# Minibinder mutations against a BON domain-containing protein

The target is a BON domain-containing protein from Actinomycetota.

Target sequence: MSDMANTAIDDRASAERVREHADELRAAAHEIGVTDVRLLDNGVVVVHSDDPGYRHVIALVGRARDIVGSYVHVITDDVPAAVGAPPL

Starting binder sequence: SVRATMKEQLLNFIVFVYDRTKSKKAKKFLKKLFKKVKKNRLSEKKLEKYLNKVAAILKKVPANQ

Folding the sequences together gives this model.
Amino acid sequence: MSDMANTAIDDRASAERVREHADELRAAAHEIGVTDVRLLDNGVVVVHSDDPGYRHVIALVGRARDIVGSYVHVITDDVPAAVGAPPL
Amino acid sequence: SVRATMKEQLLNFIVFVYDRTKSKKAKKFLKKLFKKVKKNRLSEKKLEKYLNKVAAILKKVPANQ
């Protein structure tokens, strides 16, 4: 069990850090082809993606790390955990 | 690299879903998958396959209260 219970991304971006870069993140999302960018209070970014293979989401994670300076977790809007996320 | 980004995302995604599911079966699967992903150099295709599997589990988890 141990590794999983203690696994954390050391510099995972907070919601506030993500909001500071909202314009750049929206632009990156547009370039990649994901839409409806939203943000949960725990710093998780929610997007709409028509790519079932996750490649667009993966690309955004890479761009967001470059933009924000720390890891940004991204999920898609088709899961219950994404419900209620306001627009970024 | 793309593979390194996929691995990082997959490990985080497994933990994210593990913390949210109440299914003992799903927790057992996610725990085994986490060890497999950490222990092995998986191809991009396999990493993407597992991302989709973990996403399918998350789709079944009700919103938390």
């Amino acid at each position: 069990m141990s590794d999983m219970a203690n696994t954390a991304i050391d510099d995972r971006a907070s919601a506030e850090r993500v909001r500071e870069h909202a314009d750049e993140l929206r632009a990156a999302a547009h370039e990649i082809g994901v839409t409806d960018v939203r943000l949960l209070d725990n710093g998780v970014v929610v997007v709409h993606s028509d790519d079932p293979g996750y490649r667009h989401v993966i690309a955004l994670v890479g761009r967001a790390r470059d933009i924000v300076g720390s890891y940004v977790h991204v999920i898609t809007d088709d899961v219950p955990a994404a419900v209620g996320a306001p627009p970024l | 690299s793309v593979r390194a980004t996929m691995k990082e995302q997959l490990l985080n995604f497994i933990v994210f879903v593990y913390d949210r599911t109440k299914s003992k079966k799903a927790k057992k699967f996610l725990k085994k998958l986490f060890k497999k992903v950490k222990k092995n150099r998986l191809s991009e295709k396999k990493l993407e396959k597992y991302l989709n599997k973990v996403a399918a589990i998350l789709k079944k988890v009700p919103a938390n209260q």

All structures and effects on binding are computed rather than measured.

## p.Glu8Trp/p.Lys31Met/p.Glu44Gln

Predicted affinity falls with p.Glu8Trp/p.Lys31Met/p.Glu44Gln relative to the starting binder, which is the initial reference. In the reference, binder Glu8 forms a salt bridge with target Arg65 and rests against target Tyr71, binder Lys31 meets target Met1, and binder Glu44 has no lasting target contact. The new design cannot be placed reliably. Loss of the salt bridge is a plausible cause, but the mutations are not tested separately.

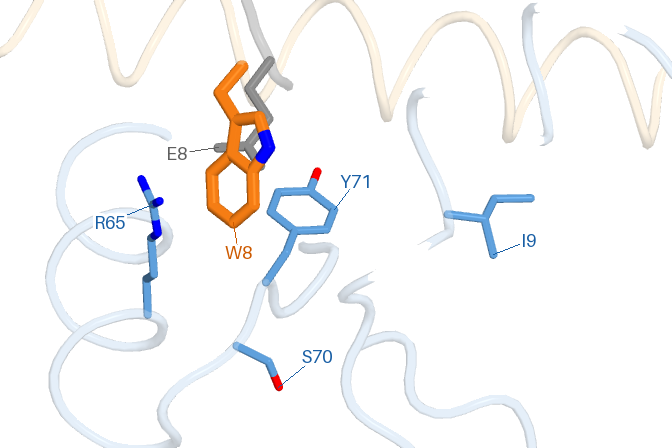
Close-up of p.Glu8Trp with target Arg65 and Tyr71, showing the old side chain in gray, the new one in orange and target residues in blue. Each close-up shows one of several predicted models, with close polar atoms joined by dashes; the text counts only contacts that most of the models share.

## p.Phe34Lys

With p.Phe34Lys, predicted affinity is about the same, and the reference is kept. Phe34, on binder helix 2, lies against target Asp3, Met4 and Thr7. Lysine still touches Met4 and Thr7 and adds hydrogen bonds to Thr7 and the Asp3 backbone, while binder Lys31 loses target Met1. The polar contacts may offset removal of the ring.

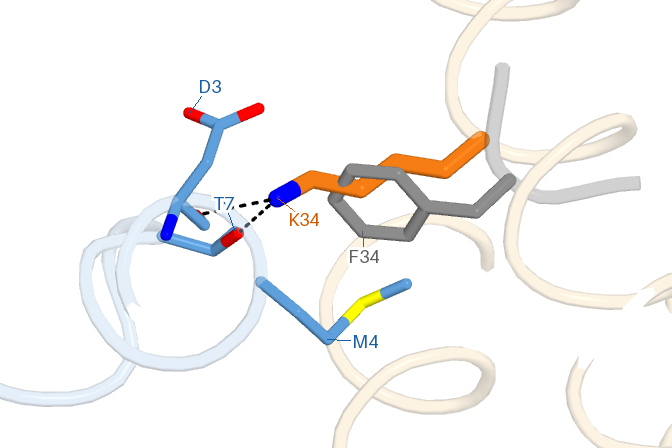
Mutation p.Phe34Lys beside target Asp3, Met4 and Thr7.

## p.Asn12Leu

The mutation p.Asn12Leu is expected to reduce affinity and is not retained. Asn12, on binder helix 1, sits against target Tyr71, whereas the leucine design has no dependable binding geometry. The site may prefer a polar side chain, although the original contact does not explain why.

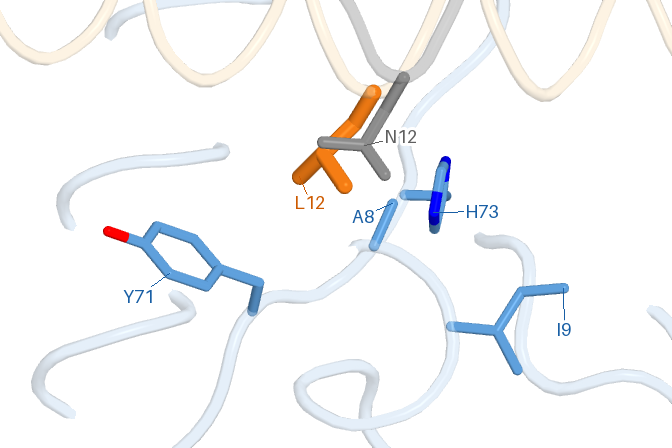
Mutation p.Asn12Leu with target Ile9, Tyr71 and His73.

## p.Thr5Ser/p.Phe13Val/p.Glu44Arg

The modelled interaction gets weaker with p.Thr5Ser/p.Phe13Val/p.Glu44Arg, so the reference stands. On binder helix 1, Thr5 originally touches target Ile58 and Val61, and Phe13 touches target Tyr54 and His73. Binder Glu44 has no consistent partner. The smaller side chains at positions 5 and 13 may cover less surface, but the design's placement is uncertain and no individual mutation can be blamed.

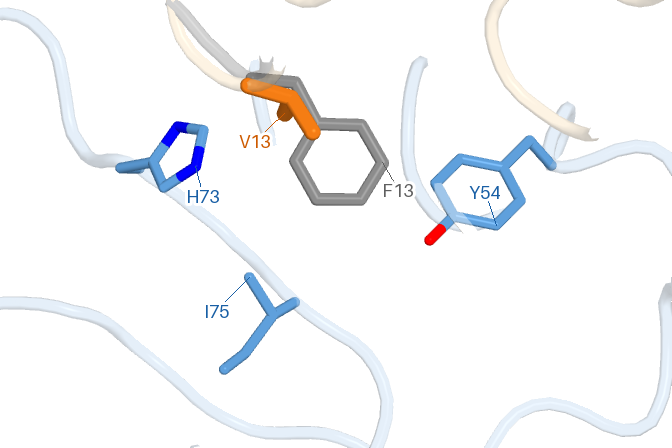
Mutation p.Phe13Val overlaid on the reference pose, with target Tyr54, His73 and Ile75.

## p.Phe34Arg/p.Asn52Phe/p.Leu58His

Combining p.Phe34Arg/p.Asn52Phe/p.Leu58His leaves predicted affinity essentially unchanged, and none is carried forward. Binder Arg34 keeps target Met4 but loses Asp3 and Thr7. On binder helix 3, position 52 remains peripheral, and His58 reaches target Ile75 as well as the original partner, Val79. Binder Phe16 and Lys31 lose target Ile75 and Met1, respectively. Gains and losses may cancel.

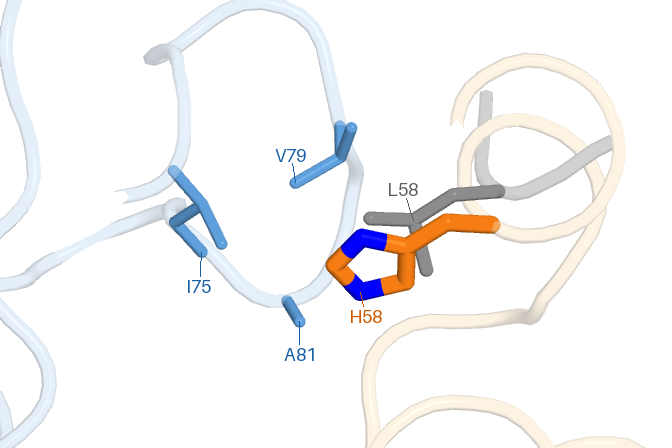
Mutation p.Leu58His with target Ile75, Val79 and Ala81.

## p.Thr5Ala/p.Glu8Lys/p.Leu58Tyr

Predicted affinity decreases with p.Thr5Ala/p.Glu8Lys/p.Leu58Tyr, and the design is set aside. No reliable complex emerges, so any explanation is tentative. Binder Lys8 puts a positive charge where glutamate pairs with target Arg65, which could turn attraction into repulsion. Binder Ala5 also offers less surface to target Ile58 and Val61, and binder Tyr58 adds bulk near target Val79.

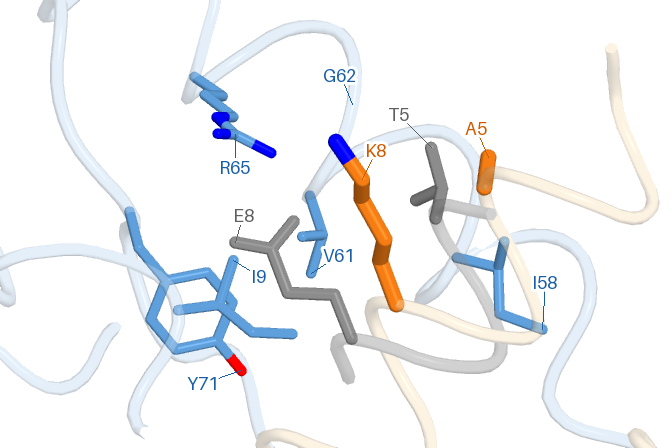
Mutations p.Thr5Ala/p.Glu8Lys with target Ile58, Val61, Arg65 and Tyr71.

## p.Val61Trp

On its own, p.Val61Trp is expected to reduce affinity, leaving the reference in place. Binder Val61 lies in a loop and only grazes target Pro80, and the tryptophan design cannot be positioned with confidence. So marginal a contact does not explain the loss.

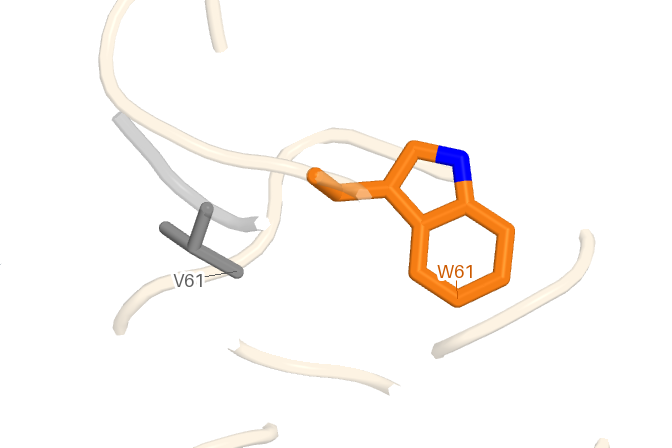
Mutation p.Val61Trp overlaid on the reference pose, with no target residue near enough to draw.

## p.Ala55Lys

Predicted affinity rises sharply with p.Ala55Lys, and this design becomes the reference. Ala55, on binder helix 3, touches only target Tyr54. Lysine preserves that contact and extends along the target to lie against Val79, hydrogen-bond to Thr76 and form a salt bridge with Asp78. Its long aliphatic stem and charged tip appear well suited to this mixed nonpolar and acidic patch. The gain comes even though binder Lys31 loses target Met1.

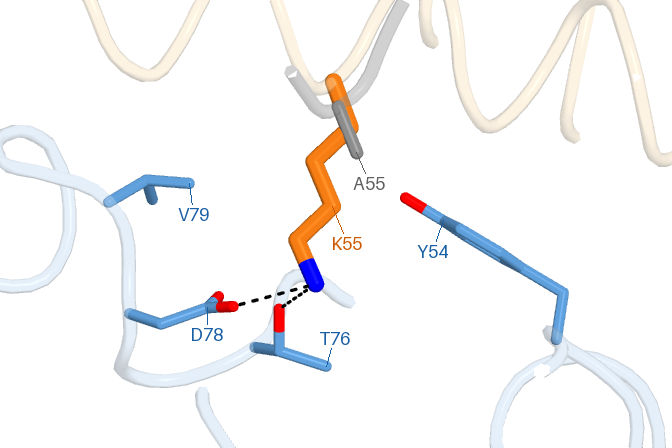
Mutation p.Ala55Lys with target Tyr54, Thr76, Asp78 and Val79.

## p.Gln9Tyr/p.Phe16Tyr/p.Asn52Ile

With p.Gln9Tyr/p.Phe16Tyr/p.Asn52Ile, the modelled interaction gets much stronger, and all three join Lys55 in the reference. Gln9, on binder helix 1, touches target Ile58 and hydrogen-bonds to target Tyr71, His73 and the Val74 backbone. Tyrosine keeps only the backbone bond among these polar links, but settles against target Tyr54, Val57, Ile58, Val61 and His73.

Binder Tyr16 meets target Val44, His73, Ile75 and Ala81, as phenylalanine does. Binder Ile52 merely brushes target Tyr54, and binder Lys59 loses its packing against target Asp78. The broader nonpolar contact at position 9 is the likeliest source of the gain, although this design does not isolate it.

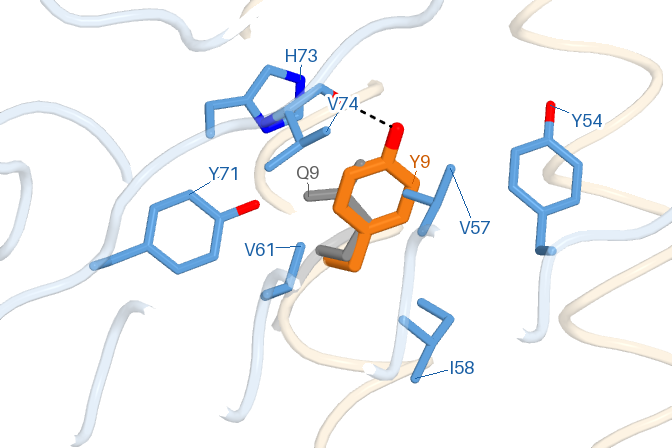
Mutation p.Gln9Tyr with target Tyr54, Val57, Ile58, Val61, His73 and Val74.

## p.Val15Gln

Predicted affinity holds roughly steady with p.Val15Gln, which is not adopted. Val15, on binder helix 1, contacts target Met4 and Ala8. Glutamine keeps only Met4, while binder Asn12 gains target Ile9. The position appears to tolerate a polar side chain.

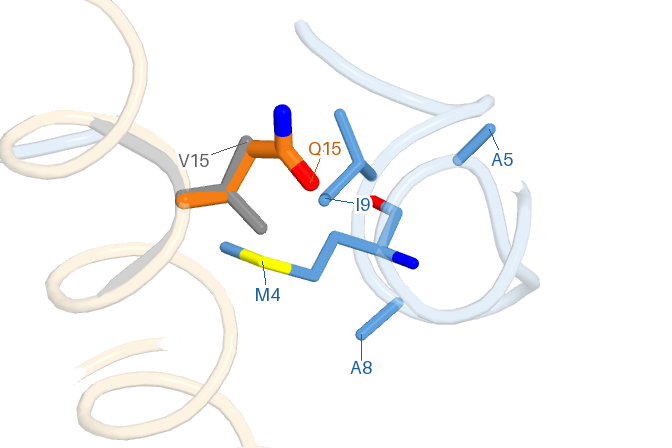
Mutation p.Val15Gln with target Met4, Ala8 and Ile9.

## p.Tyr9Arg/p.Leu51Phe/p.Lys55Ile

The design p.Tyr9Arg/p.Leu51Phe/p.Lys55Ile is expected to reduce affinity greatly and is discarded. Its binding geometry is unresolved, but the reference suggests reasons. Binder Arg9 brings a charge to a largely hydrophobic site, and binder Ile55 cannot reproduce the polar bonds to target Thr76 and Asp78. Binder Phe51 might also disturb the packing and backbone hydrogen bond that leucine makes with target Tyr54. These effects cannot be separated.

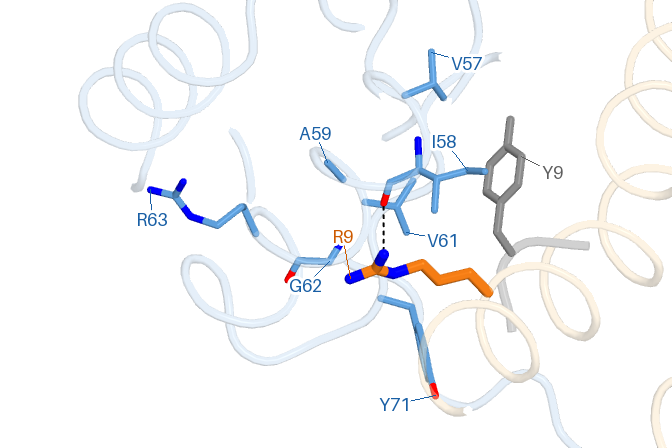
Mutation p.Tyr9Arg with target Val57, Ile58, Val61 and Tyr71.

## p.Tyr9Gln

Predicted affinity falls steeply with the reversion p.Tyr9Gln, so tyrosine stays. Glutamine recovers its hydrogen bonds to target Tyr71 and His73 and keeps the bond to Val74, but its packing shrinks to Ile58. Binder Tyr16 loses target Val44 and Ile75, and binder Leu51 loses its backbone bond. New contacts from binder helix 3 to target Tyr54 and Ile58 do not compensate. This design isolates Tyr9 as a major contributor and suggests that filling the site matters more than extra hydrogen bonds.

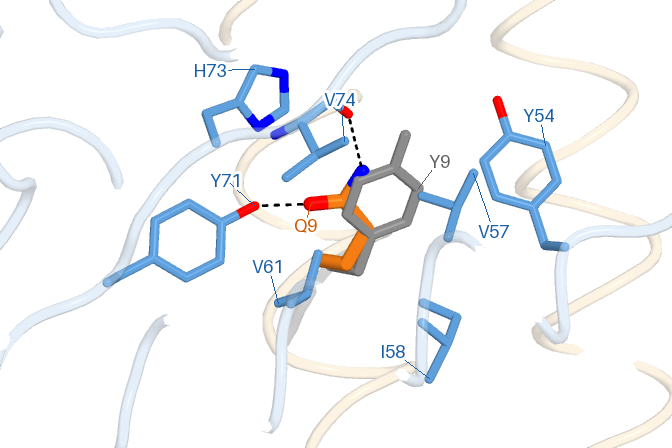
Mutation p.Tyr9Gln with target Tyr54, Ile58, Tyr71, His73 and Val74.

## p.Thr5Val

The modelled interaction is about as strong with p.Thr5Val, and the reference is unchanged. Both side chains, on binder helix 1, rest against target Ile58 and Val61. Their similar branched shapes suggest that the threonine hydroxyl contributes little.

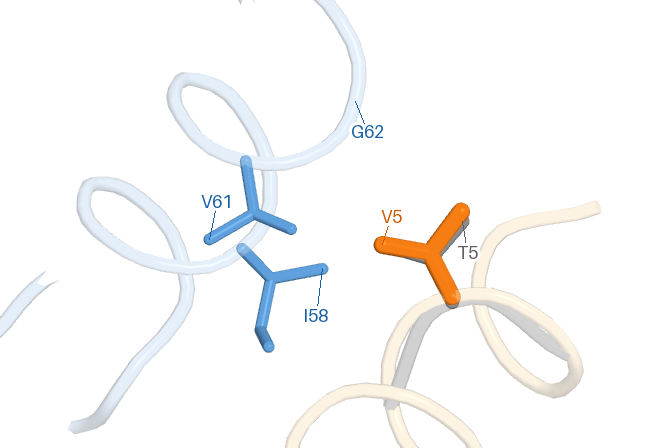
Mutation p.Thr5Val with target Ile58, Val61 and Gly62.

## p.Lys31Phe

Little change in affinity is expected from p.Lys31Phe, which is not retained. In the current reference, Lys31 on binder helix 2 touches target Met4. Phenylalanine does the same and finds no new partner, which may explain the lack of benefit.

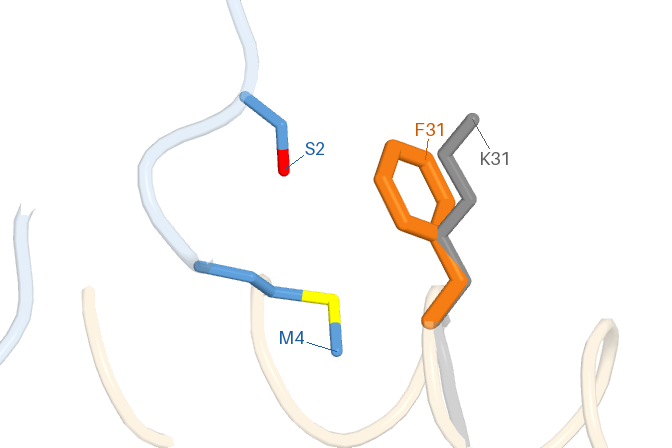
Mutation p.Lys31Phe with target Ser2 and Met4.

## p.Tyr9Phe

Predicted affinity stays about level with p.Tyr9Phe, and the reference keeps tyrosine. Phenylalanine preserves the ring's contacts with target Tyr54, Val57, Ile58, Val61 and His73 but cannot hydrogen-bond to Val74. Binder Leu51 also loses its backbone bond to target Tyr54, while binder Lys59 regains packing against target Asp78. Together with the glutamine reversion, this implies that the ring, rather than the hydroxyl, supplies most of the benefit.

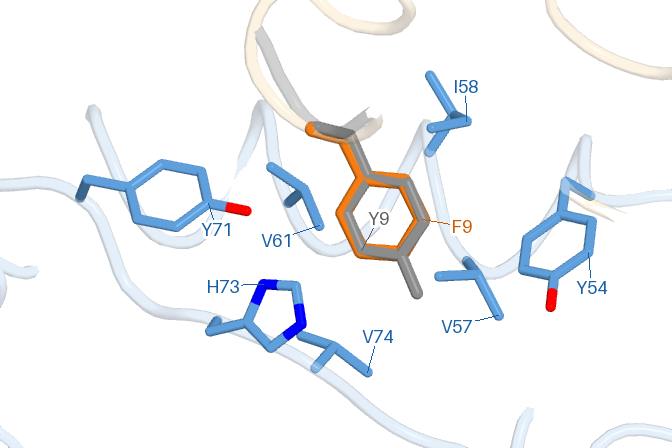
Mutation p.Tyr9Phe with target Tyr54, Val57, Ile58, Val61, His73 and Val74.

## p.Phe13Asp

The mutation p.Phe13Asp is expected to enhance affinity and enters the reference. Phe13, on binder helix 1, leans on target His73, and aspartate keeps that contact while adding a hydrogen bond to it. Binder Asn12 also gains a hydrogen bond to target Arg12, and binder Glu48 now meets target Tyr54. A carboxylate may complement this side of the histidine better than a nonpolar ring, although the changes elsewhere could contribute.

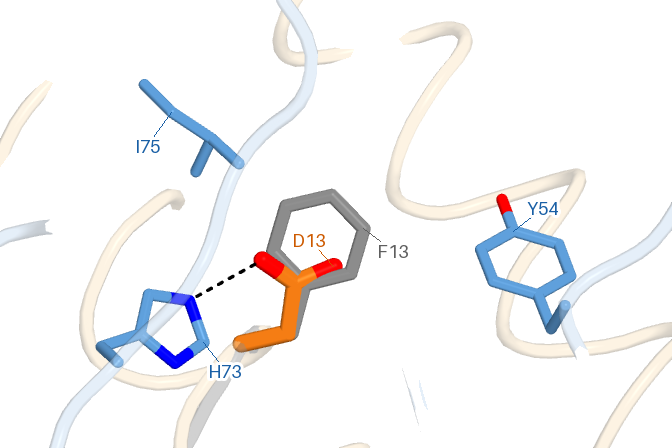
Mutation p.Phe13Asp with target Tyr54, His73 and Ile75.

## p.Gln9Tyr/p.Phe13Asp/p.Phe16Tyr/p.Asn52Ile/p.Ala55Lys

The best design overall carries these five mutations. Its predicted affinity is far higher than that of the starting binder, and its interface is modelled with confidence.

Final binder sequence: SVRATMKEYLLNDIVYVYDRTKSKKAKKFLKKLFKKVKKNRLSEKKLEKYLIKVKAILKKVPANQ

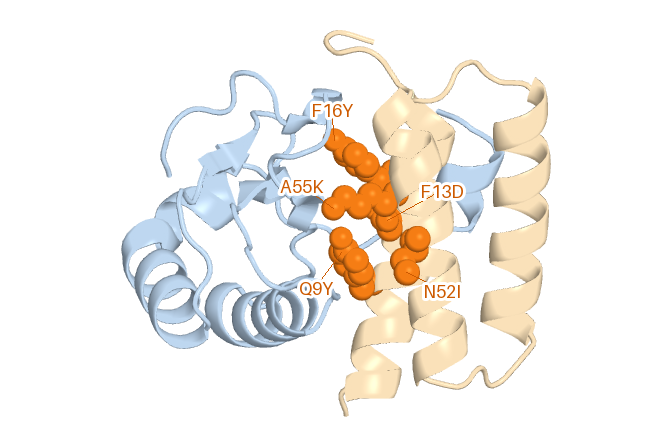
The whole final complex, with the target in pale blue, the binder in pale orange and side chains that differ from the start as orange spheres.

The predictions favor an aromatic ring at binder position 9, tyrosine or phenylalanine, against target Tyr54, Val57, Ile58, Val61 and His73. They also favor lysine at binder position 55 to reach target Thr76 and Asp78, and aspartate at position 13 to hydrogen-bond with target His73. Around these, binder Glu8 and Lys59 pair with target Arg65 and Asp78, respectively, and binder Tyr16 covers target Val44, His73, Ile75 and Ala81. Neither Tyr16 nor Ile52 in the binder is shown to help on its own.

Binder positions 15, 31 and 34, which face the target's N-terminal region, tolerate the replacements tried without a predicted gain, as does position 5 with valine. The predictions argue against glutamine at binder position 9, leucine at 12 and tryptophan at 61. Replacing binder Glu8, or introducing Arg9 or Ile55, also looks unfavorable, although that evidence comes only from combined mutations.